# Contacts between a helical minibinder and a Vibrio terminase

## The target and its site

The target is a terminase from Vibrio, possibly a single domain of it. Terminases are best known as the enzymes that viruses use to package DNA into their capsids. The binder is a 70-residue minibinder with two helices joined by a loop. All structures and binding effects described here are computed predictions; none has been measured.

Target sequence: MARMRQPQNKPLLGKSGMKMWRRYAPLLPNQATESDWDLLENYCLQFAMNQQSASEIQEQGSTVTNGAGTRVQNPANAMFNATSKQIVVLAKELNLTALSQHRNQLESEEDDGFDA

Starting binder sequence: MTLGERLVLAYDRLEAAKERARRTSGSPVTPEVTRETQELIRVLIAYNRQVLRRDREARPAAGLGPRGSA

Folding the sequences together gives this model.
Amino acid sequence: MARMRQPQNKPLLGKSGMKMWRRYAPLLPNQATESDWDLLENYCLQFAMNQQSASEIQEQGSTVTNGAGTRVQNPANAMFNATSKQIVVLAKELNLTALSQHRNQLESEEDDGFDA
Amino acid sequence: MTLGERLVLAYDRLEAAKERARRTSGSPVTPEVTRETQELIRVLIAYNRQVLRRDREARPAAGLGPRGSA
Repeated sequence: MARMRQPQNKPLLGKSGMKMWRRYAPLLPNQATESDWDLLENYCLQFAMNQQSASEIQEQGSTVTNGAGTRVQNPANAMFNATSKQIVVLAKELNLTALSQHRNQLESEEDDGFDA
Repeated sequence: MTLGERLVLAYDRLEAAKERARRTSGSPVTPEVTRETQELIRVLIAYNRQVLRRDREARPAAGLGPRGSA
């Protein structure tokens, strides 16, 4: 526990997914199960895909011209929508299990232990 | 093949399709990119359902009382 646990599929998380992992992994309590760690990794992955699809929509637009000259929906739209829904589900599950319980313990301790 | 392995494969296939689209098509979107995006979405959803199912099955205390969440 002295070092932060790493995700199993770290390359898939990319920069944005790893940012979320580093933010929330330390908040998991010592009794967190393997399922809790899998939930966090999946949350970070869905977040990473959501951010990447948002960037693609901003760069390309939500409607794009394909190679045949036809205007079609950007497939990033579907990725953004699907991952947005999965993020909500995973955030609720994480909040009901380990992160909410650990966060409540930290918030109830009003102290300067954070002094770094 | 496990769902985790399918996820890595689907991710790699989509990245390869995007690279081909940039180099050969002049469009950021091709039928291949669209198809591979839809496949990755399907795999992401399946993977998420598996992770959630395993988490619910690993909670002995959750099976003792009524569920308060929808």

The site on the target is mostly helical. Its apolar surface includes L12, L39, L45, M49, P75, A78, M79, V89 and L90. Acidic residues D36, D38, E56 and E93 lie around it, and a short strand, V64 to N66, meets the binder's loop. Each mutant below is compared with the parent sequence, which is the best sequence so far, and replaces it only when its predicted binding is stronger.

## Helix 2 and the loop between the helices

The first mutant is V51M/R59K. Both positions are on the binder's helix 2, where V51 packs against target D38 and L39, and R59 forms a salt bridge with target E93. Predicted binding is weaker, so the parent sequence stays. M51 keeps D38 but loses L39, K59 pairs with D36 instead of E93, and S27 of the binder no longer packs on N66. The lost contact with L39 may contribute, but the two mutations are not separated.

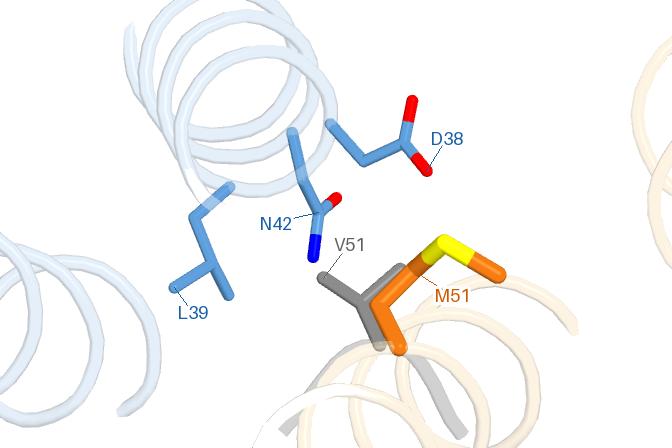
V51M in close-up, with the old side chain gray, the new one orange and target residues D38, L39 and N42 blue. Throughout, dashed lines are the polar contacts of just the one model drawn; the description keeps to bonds found in a majority of the models.

V29F/L40Y changes one loop residue and one helix 2 residue. V29 sits against target V64 and P75, while L40 packs on M79. Predicted binding is much weaker, and the parent sequence is kept. The model finds no reliable placement for this mutant, so its new contacts cannot be read. Both replacements are larger and aromatic, and may be too bulky for these spots.

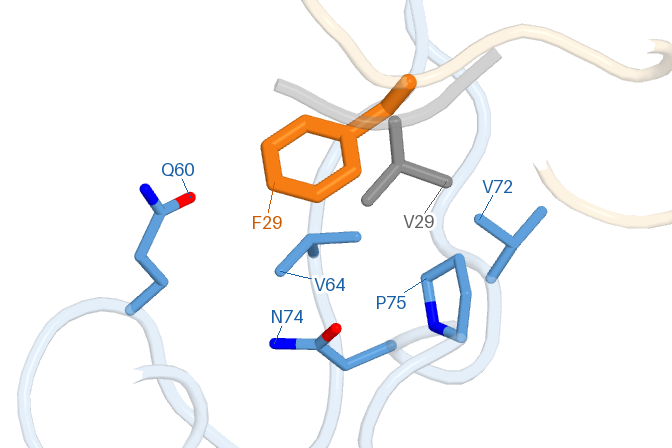
V29F in close-up, with target residues Q60, V64, V72, N74 and P75.

## Helix 1 against L12

The mutant L7V/R54L alters L7 on helix 1, which packs on target L12 and L45, and R54 on helix 2, which only grazes S35. Predicted binding is again much weaker, and the parent sequence is unchanged. With no trustworthy pose, the loss cannot be traced to either mutation. Valine is smaller than leucine, so it probably covers less of the apolar patch around L12.

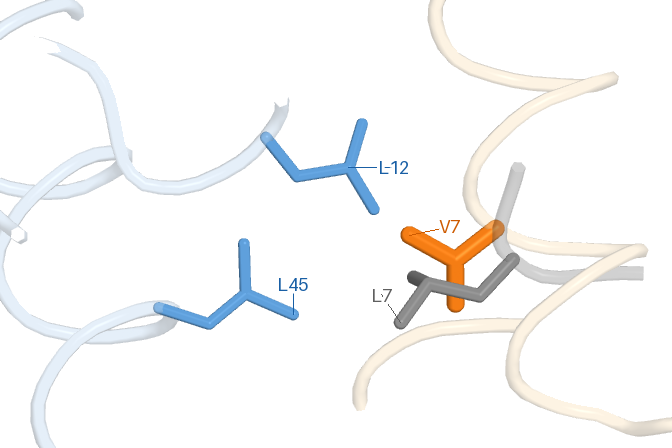
L7V in close-up, with target residues L12 and L45.

L7P/S69N returns to the same leucine and adds a change at S69, a loop residue near the binder's end with no steady contact to the target. This mutant also has much weaker predicted binding and is not carried forward. The computed complex is too uncertain to show what P7 or N69 touches. Proline tends to disrupt helices, which is a plausible reason for trouble at position 7.

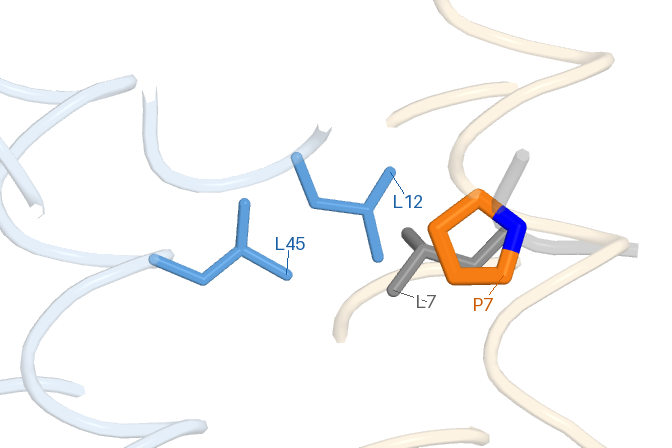
L7P in close-up, with target residues L12 and L45.

## The middle of helix 2

T37I/I41M/I45Y places three mutations along helix 2. T37 packs on target P75 and M79, I41 on A78 and M79, and I45 lies lightly near Q86. The parent sequence survives, since predicted binding is much weaker. No dependable arrangement emerges for the mutant, and nothing in the contacts shows which of the three mutations matters most.

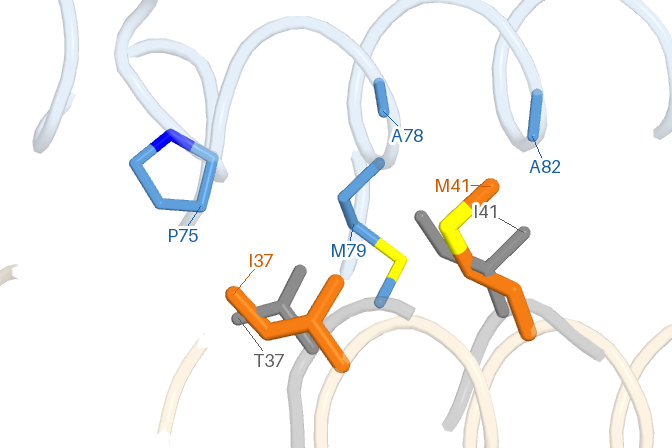
I41M and T37I in close-up, with target residues P75, A78, M79 and A82.

In Y11H/R23E/I41L, two mutations fall on helix 1 and one on helix 2. Y11 packs on target L12 and M49, R23 has no steady contact, and I41 packs on A78 and M79. Predicted binding is much stronger, and all three mutations enter the parent sequence. H11 keeps L12 but gives up M49, E23 still touches nothing steadily, and L41 adds A82 to its earlier contacts. Elsewhere, the backbone of V29 gains a hydrogen bond with the backbone of G67, L44 gains Q46, and Y47 gains L45. Some contacts of T37, L44 and N48 disappear. The wider reach of L41 over apolar residues may help, though the gain belongs to the set of three.

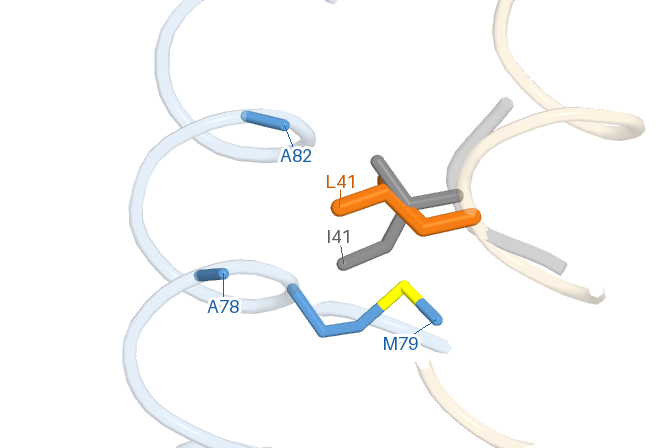
I41L in close-up, with target residues A78, M79 and A82.

The next mutant, P28I/L40V/R59L, spans the loop and helix 2. In the parent sequence P28 packs on target Q60, L40 on M49 and M79, and R59 holds its salt bridge with E93. Predicted binding drops to much weaker, and none of the mutations is kept. The pose is unreliable. Leucine carries no charge, so L59 cannot form the salt bridge with E93, which may account for part of the loss.

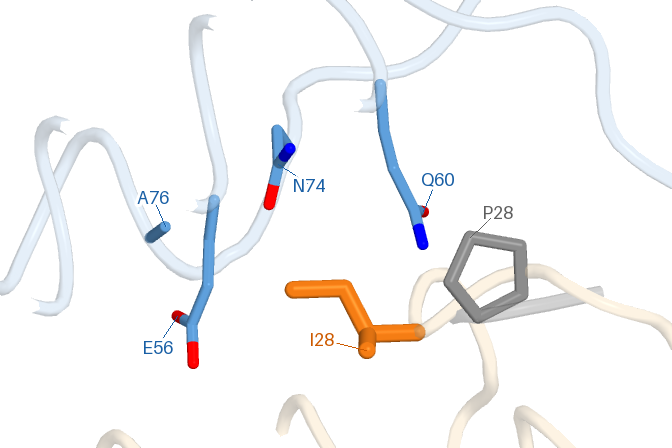
P28I in close-up, with target residues E56, Q60, N74 and A76.

L41W/R59E/P66N tests the recently introduced L41, which packs on target A78, M79 and A82, together with R59, still paired with E93, and P66, a loop residue without steady contact. The result is much weaker predicted binding, and the parent sequence remains in place. No clear pose is available. A glutamate at position 59 would bring negative charge towards E93, where repulsion is expected, but tryptophan's bulk at position 41 could matter as well.

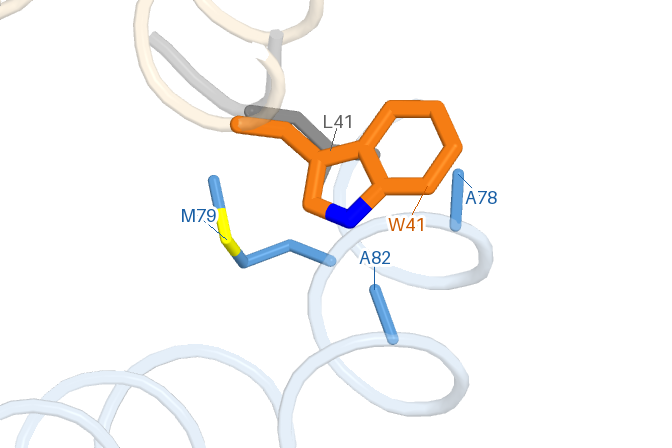
L41W in close-up, with target residues A78, M79 and A82.

## L44 and its neighbors

V29A/L44I/R59W changes a loop valine and two helix 2 residues. V29 packs on target V64 and P75 and shares a backbone-to-backbone hydrogen bond with G67; L44 packs on L45, Q46 and M49; R59 bridges to E93. This mutant is set aside, its predicted binding much weaker. Its contacts are not resolved with any confidence. Alanine offers less apolar surface than valine, and tryptophan lacks arginine's charge, so either change could cost binding.

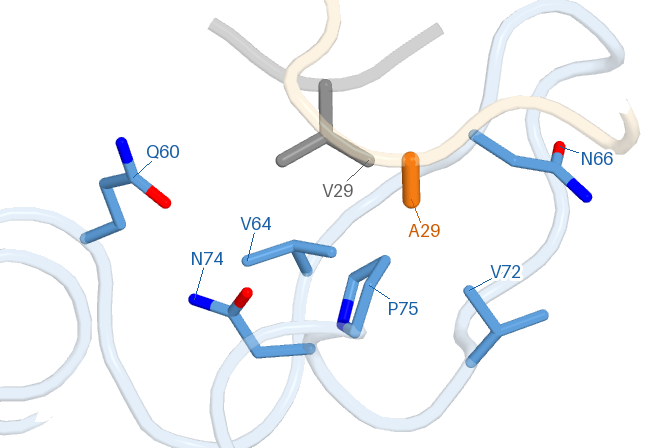
V29A in close-up, with target residues Q60, V64, N66, V72, N74 and P75.

H11L/L44I repeats the isoleucine at position 44 and pairs it with a change to H11, which packs on target L12. L44 has the same three neighbors as before. Predicted binding is much weaker, leaving the parent sequence as it was. The model gives no firm pose, and the contacts do not explain the result. Leucine and isoleucine are equal in size, so if position 44 is responsible, side-chain shape would have to matter.

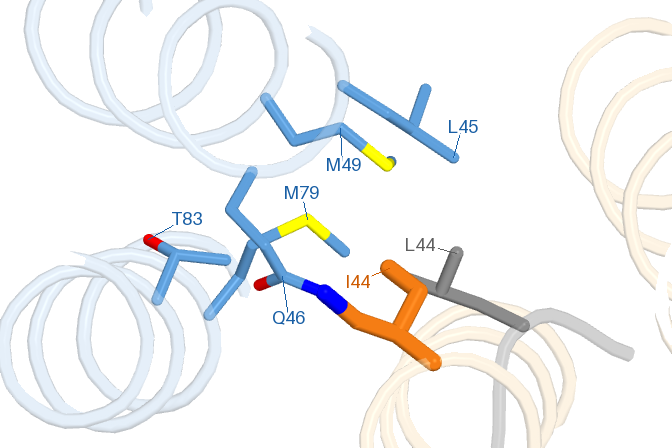
L44I in close-up, with target residues L45, Q46, M49, M79 and T83.

L40F/L44K/L52Y alters three leucines on helix 2. L40 packs on target M49 and M79, L44 on L45, Q46 and M49, and L52 on V89, L90 and E93. Much weaker predicted binding follows, and the parent sequence is retained. Where the new side chains settle is uncertain. A charged lysine is a poor match for L45 and M49, which offers one likely reason among three mutations.

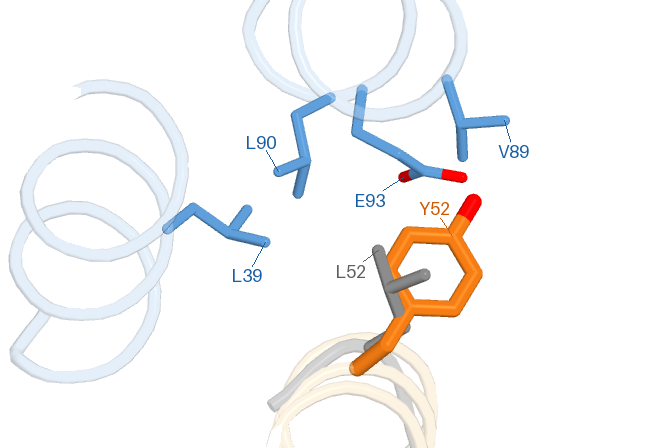
L52Y in close-up, with the variant laid onto the earlier design's pose and target residues L39, V89, L90 and E93.

P28L/L44W/P66S combines two loop mutations with another at position 44. P28 packs on target Q60, L44 keeps its contacts with L45, Q46 and M49, and P66 has no steady partner. The mutant does not replace the parent sequence: predicted binding is much weaker. Its interface cannot be assigned confidently. Tryptophan is far larger than leucine and may not fit at position 44, although P28L could also contribute.

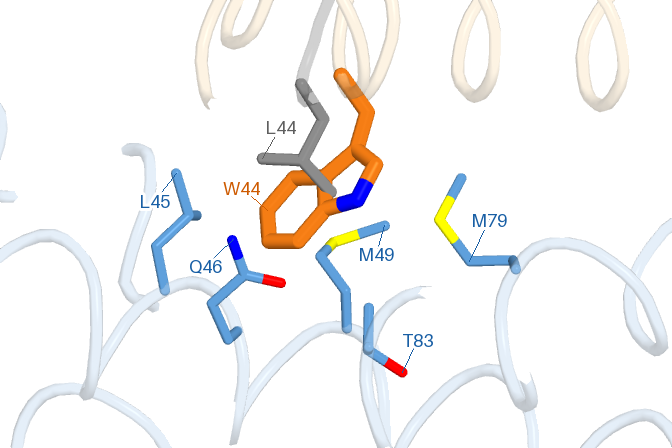
L44W in close-up, with target residues L45, Q46, M49, M79 and T83.

## Helix 1 and the far part of helix 2

V8T/T24S changes two helix 1 residues. V8 packs on target L12, whereas T24 makes no steady contact. Predicted binding is stronger, and both mutations join the parent sequence. T8 now only skims N9 and L12, S24 remains without a partner, and L41 loses its contact with A82. The listed contacts shrink rather than grow, so they do not explain the improvement.

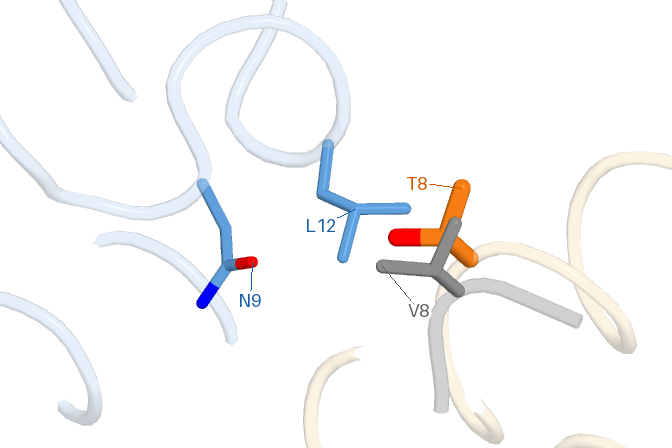
V8T in close-up, with target residues N9 and L12.

E15M/G26E/L52F affects helix 1, the loop and helix 2 in turn. E15 and G26 have no steady contact with the target, while L52 now lies only loosely against L39, Q86, V89, L90 and E93. This mutant becomes the parent sequence, with stronger predicted binding. M15 and E26 still lack steady contacts, but F52 packs firmly on L39, V89, L90 and E93. The larger aromatic ring probably covers more apolar surface, although the three mutations are not tested apart.

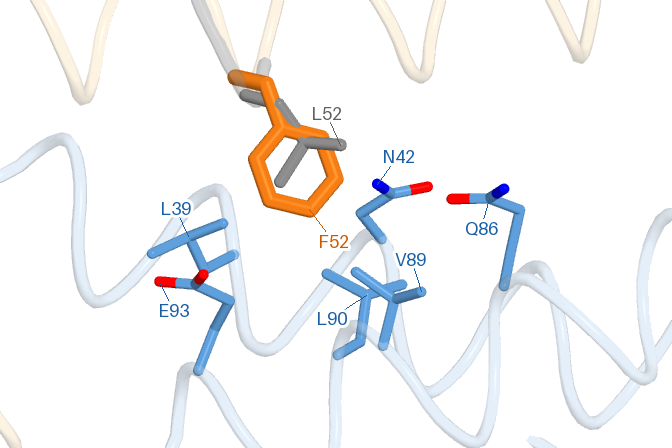
L52F in close-up, with target residues L39, N42, Q86, V89, L90 and E93.

K18R/F52I/P66V changes helix 1, helix 2 and the loop after it. K18 forms a salt bridge with target E56, F52 has the four contacts just described, and P66 has none that is steady. Predicted binding is weaker, and the parent sequence stands. R18 preserves the salt bridge, V66 lightly meets N95 and L99, and I52 packs only on L90. The smaller side chain at position 52 is the likeliest source of the loss.

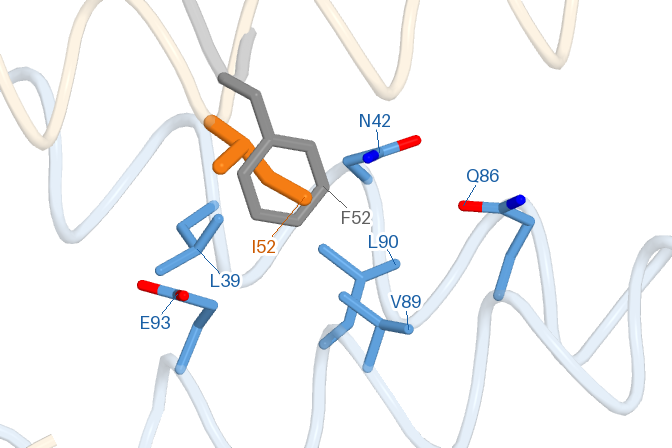
F52I in close-up, with target residues L39, N42, Q86, V89, L90 and E93.

## The binder's C-terminal loop

L41N/D55Q/R67L involves two helix 2 residues and one in the C-terminal loop. L41 packs on target A78 and M79. D55 forms a hydrogen bond with S35 and packs on S35 and L39, despite lying near the like charges of D36 and E93. R67 makes salt bridges with D36 and E93 and packs on E93 and L94. Predicted binding is much weaker, and the parent sequence is kept. N41 retains only M79, Q55 only L39, and L67 merely brushes E93. The loss of R67's positive charge beside two acidic residues is a likely factor, but each mutation removes contacts.

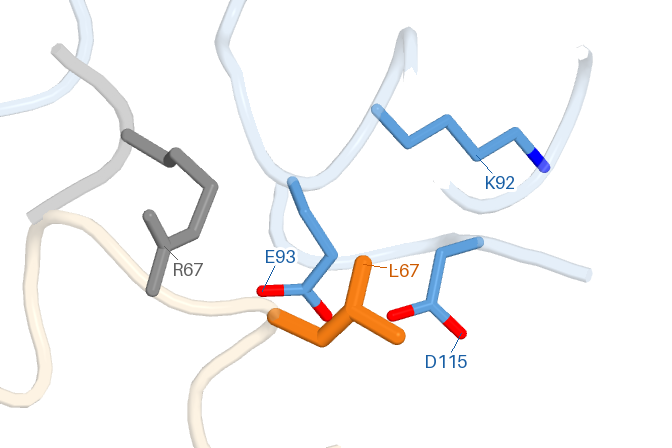
R67L in close-up, with the old binder laid onto the new pose and target residues K92, E93 and D115.

The best sequence overall is therefore the parent sequence that carries V8T, Y11H, E15M, R23E, T24S, G26E, I41L and L52F. Its predicted binding is much stronger than that of the starting sequence.

Final binder sequence: MTLGERLTLAHDRLMAAKERARESSESPVTPEVTRETQELLRVLIAYNRQVFRRDREARPAAGLGPRGSA

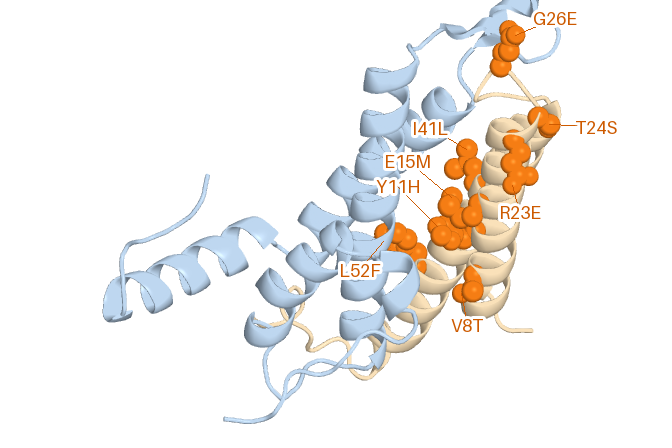
The whole final complex, with the target pale blue, the binder pale orange and the side chains that differ from the start shown as orange spheres.

## What this target wants from a binder

The predictions favor an apolar face on helix 2. Leucine at positions 40, 41 and 44 lies over the target's L45, M49, A78 and M79, and every replacement tried for these leucines accompanies much weaker predicted binding. Those replacements always come with other mutations, so the need for leucine itself is likely rather than proven. At position 52, phenylalanine is favored over leucine and isoleucine against L39, V89 and L90; tyrosine appears only in a poor combination.

On helix 1, L7 should stay apolar and helix-compatible, while position 11 accepts histidine and position 8 accepts threonine. In the loop, a mid-sized V29 between V64 and P75 and a proline at position 28 near Q60 are the safer choices, again judged only from combined mutations.

Charge matters around the edge. The target's E56 calls for a positive residue at position 18, and D36 and E93 call for one nearby, a role played by R59 early on and by R67 in the final complex. What to avoid is acidic or uncharged side chains at those positive positions, and polar or very bulky ones on the leucine face. S27, Y47 and N48 also make contacts, with T65 and N66, N42 and L45, and N42 and Q86 respectively, but they are never mutated, so their importance remains untested.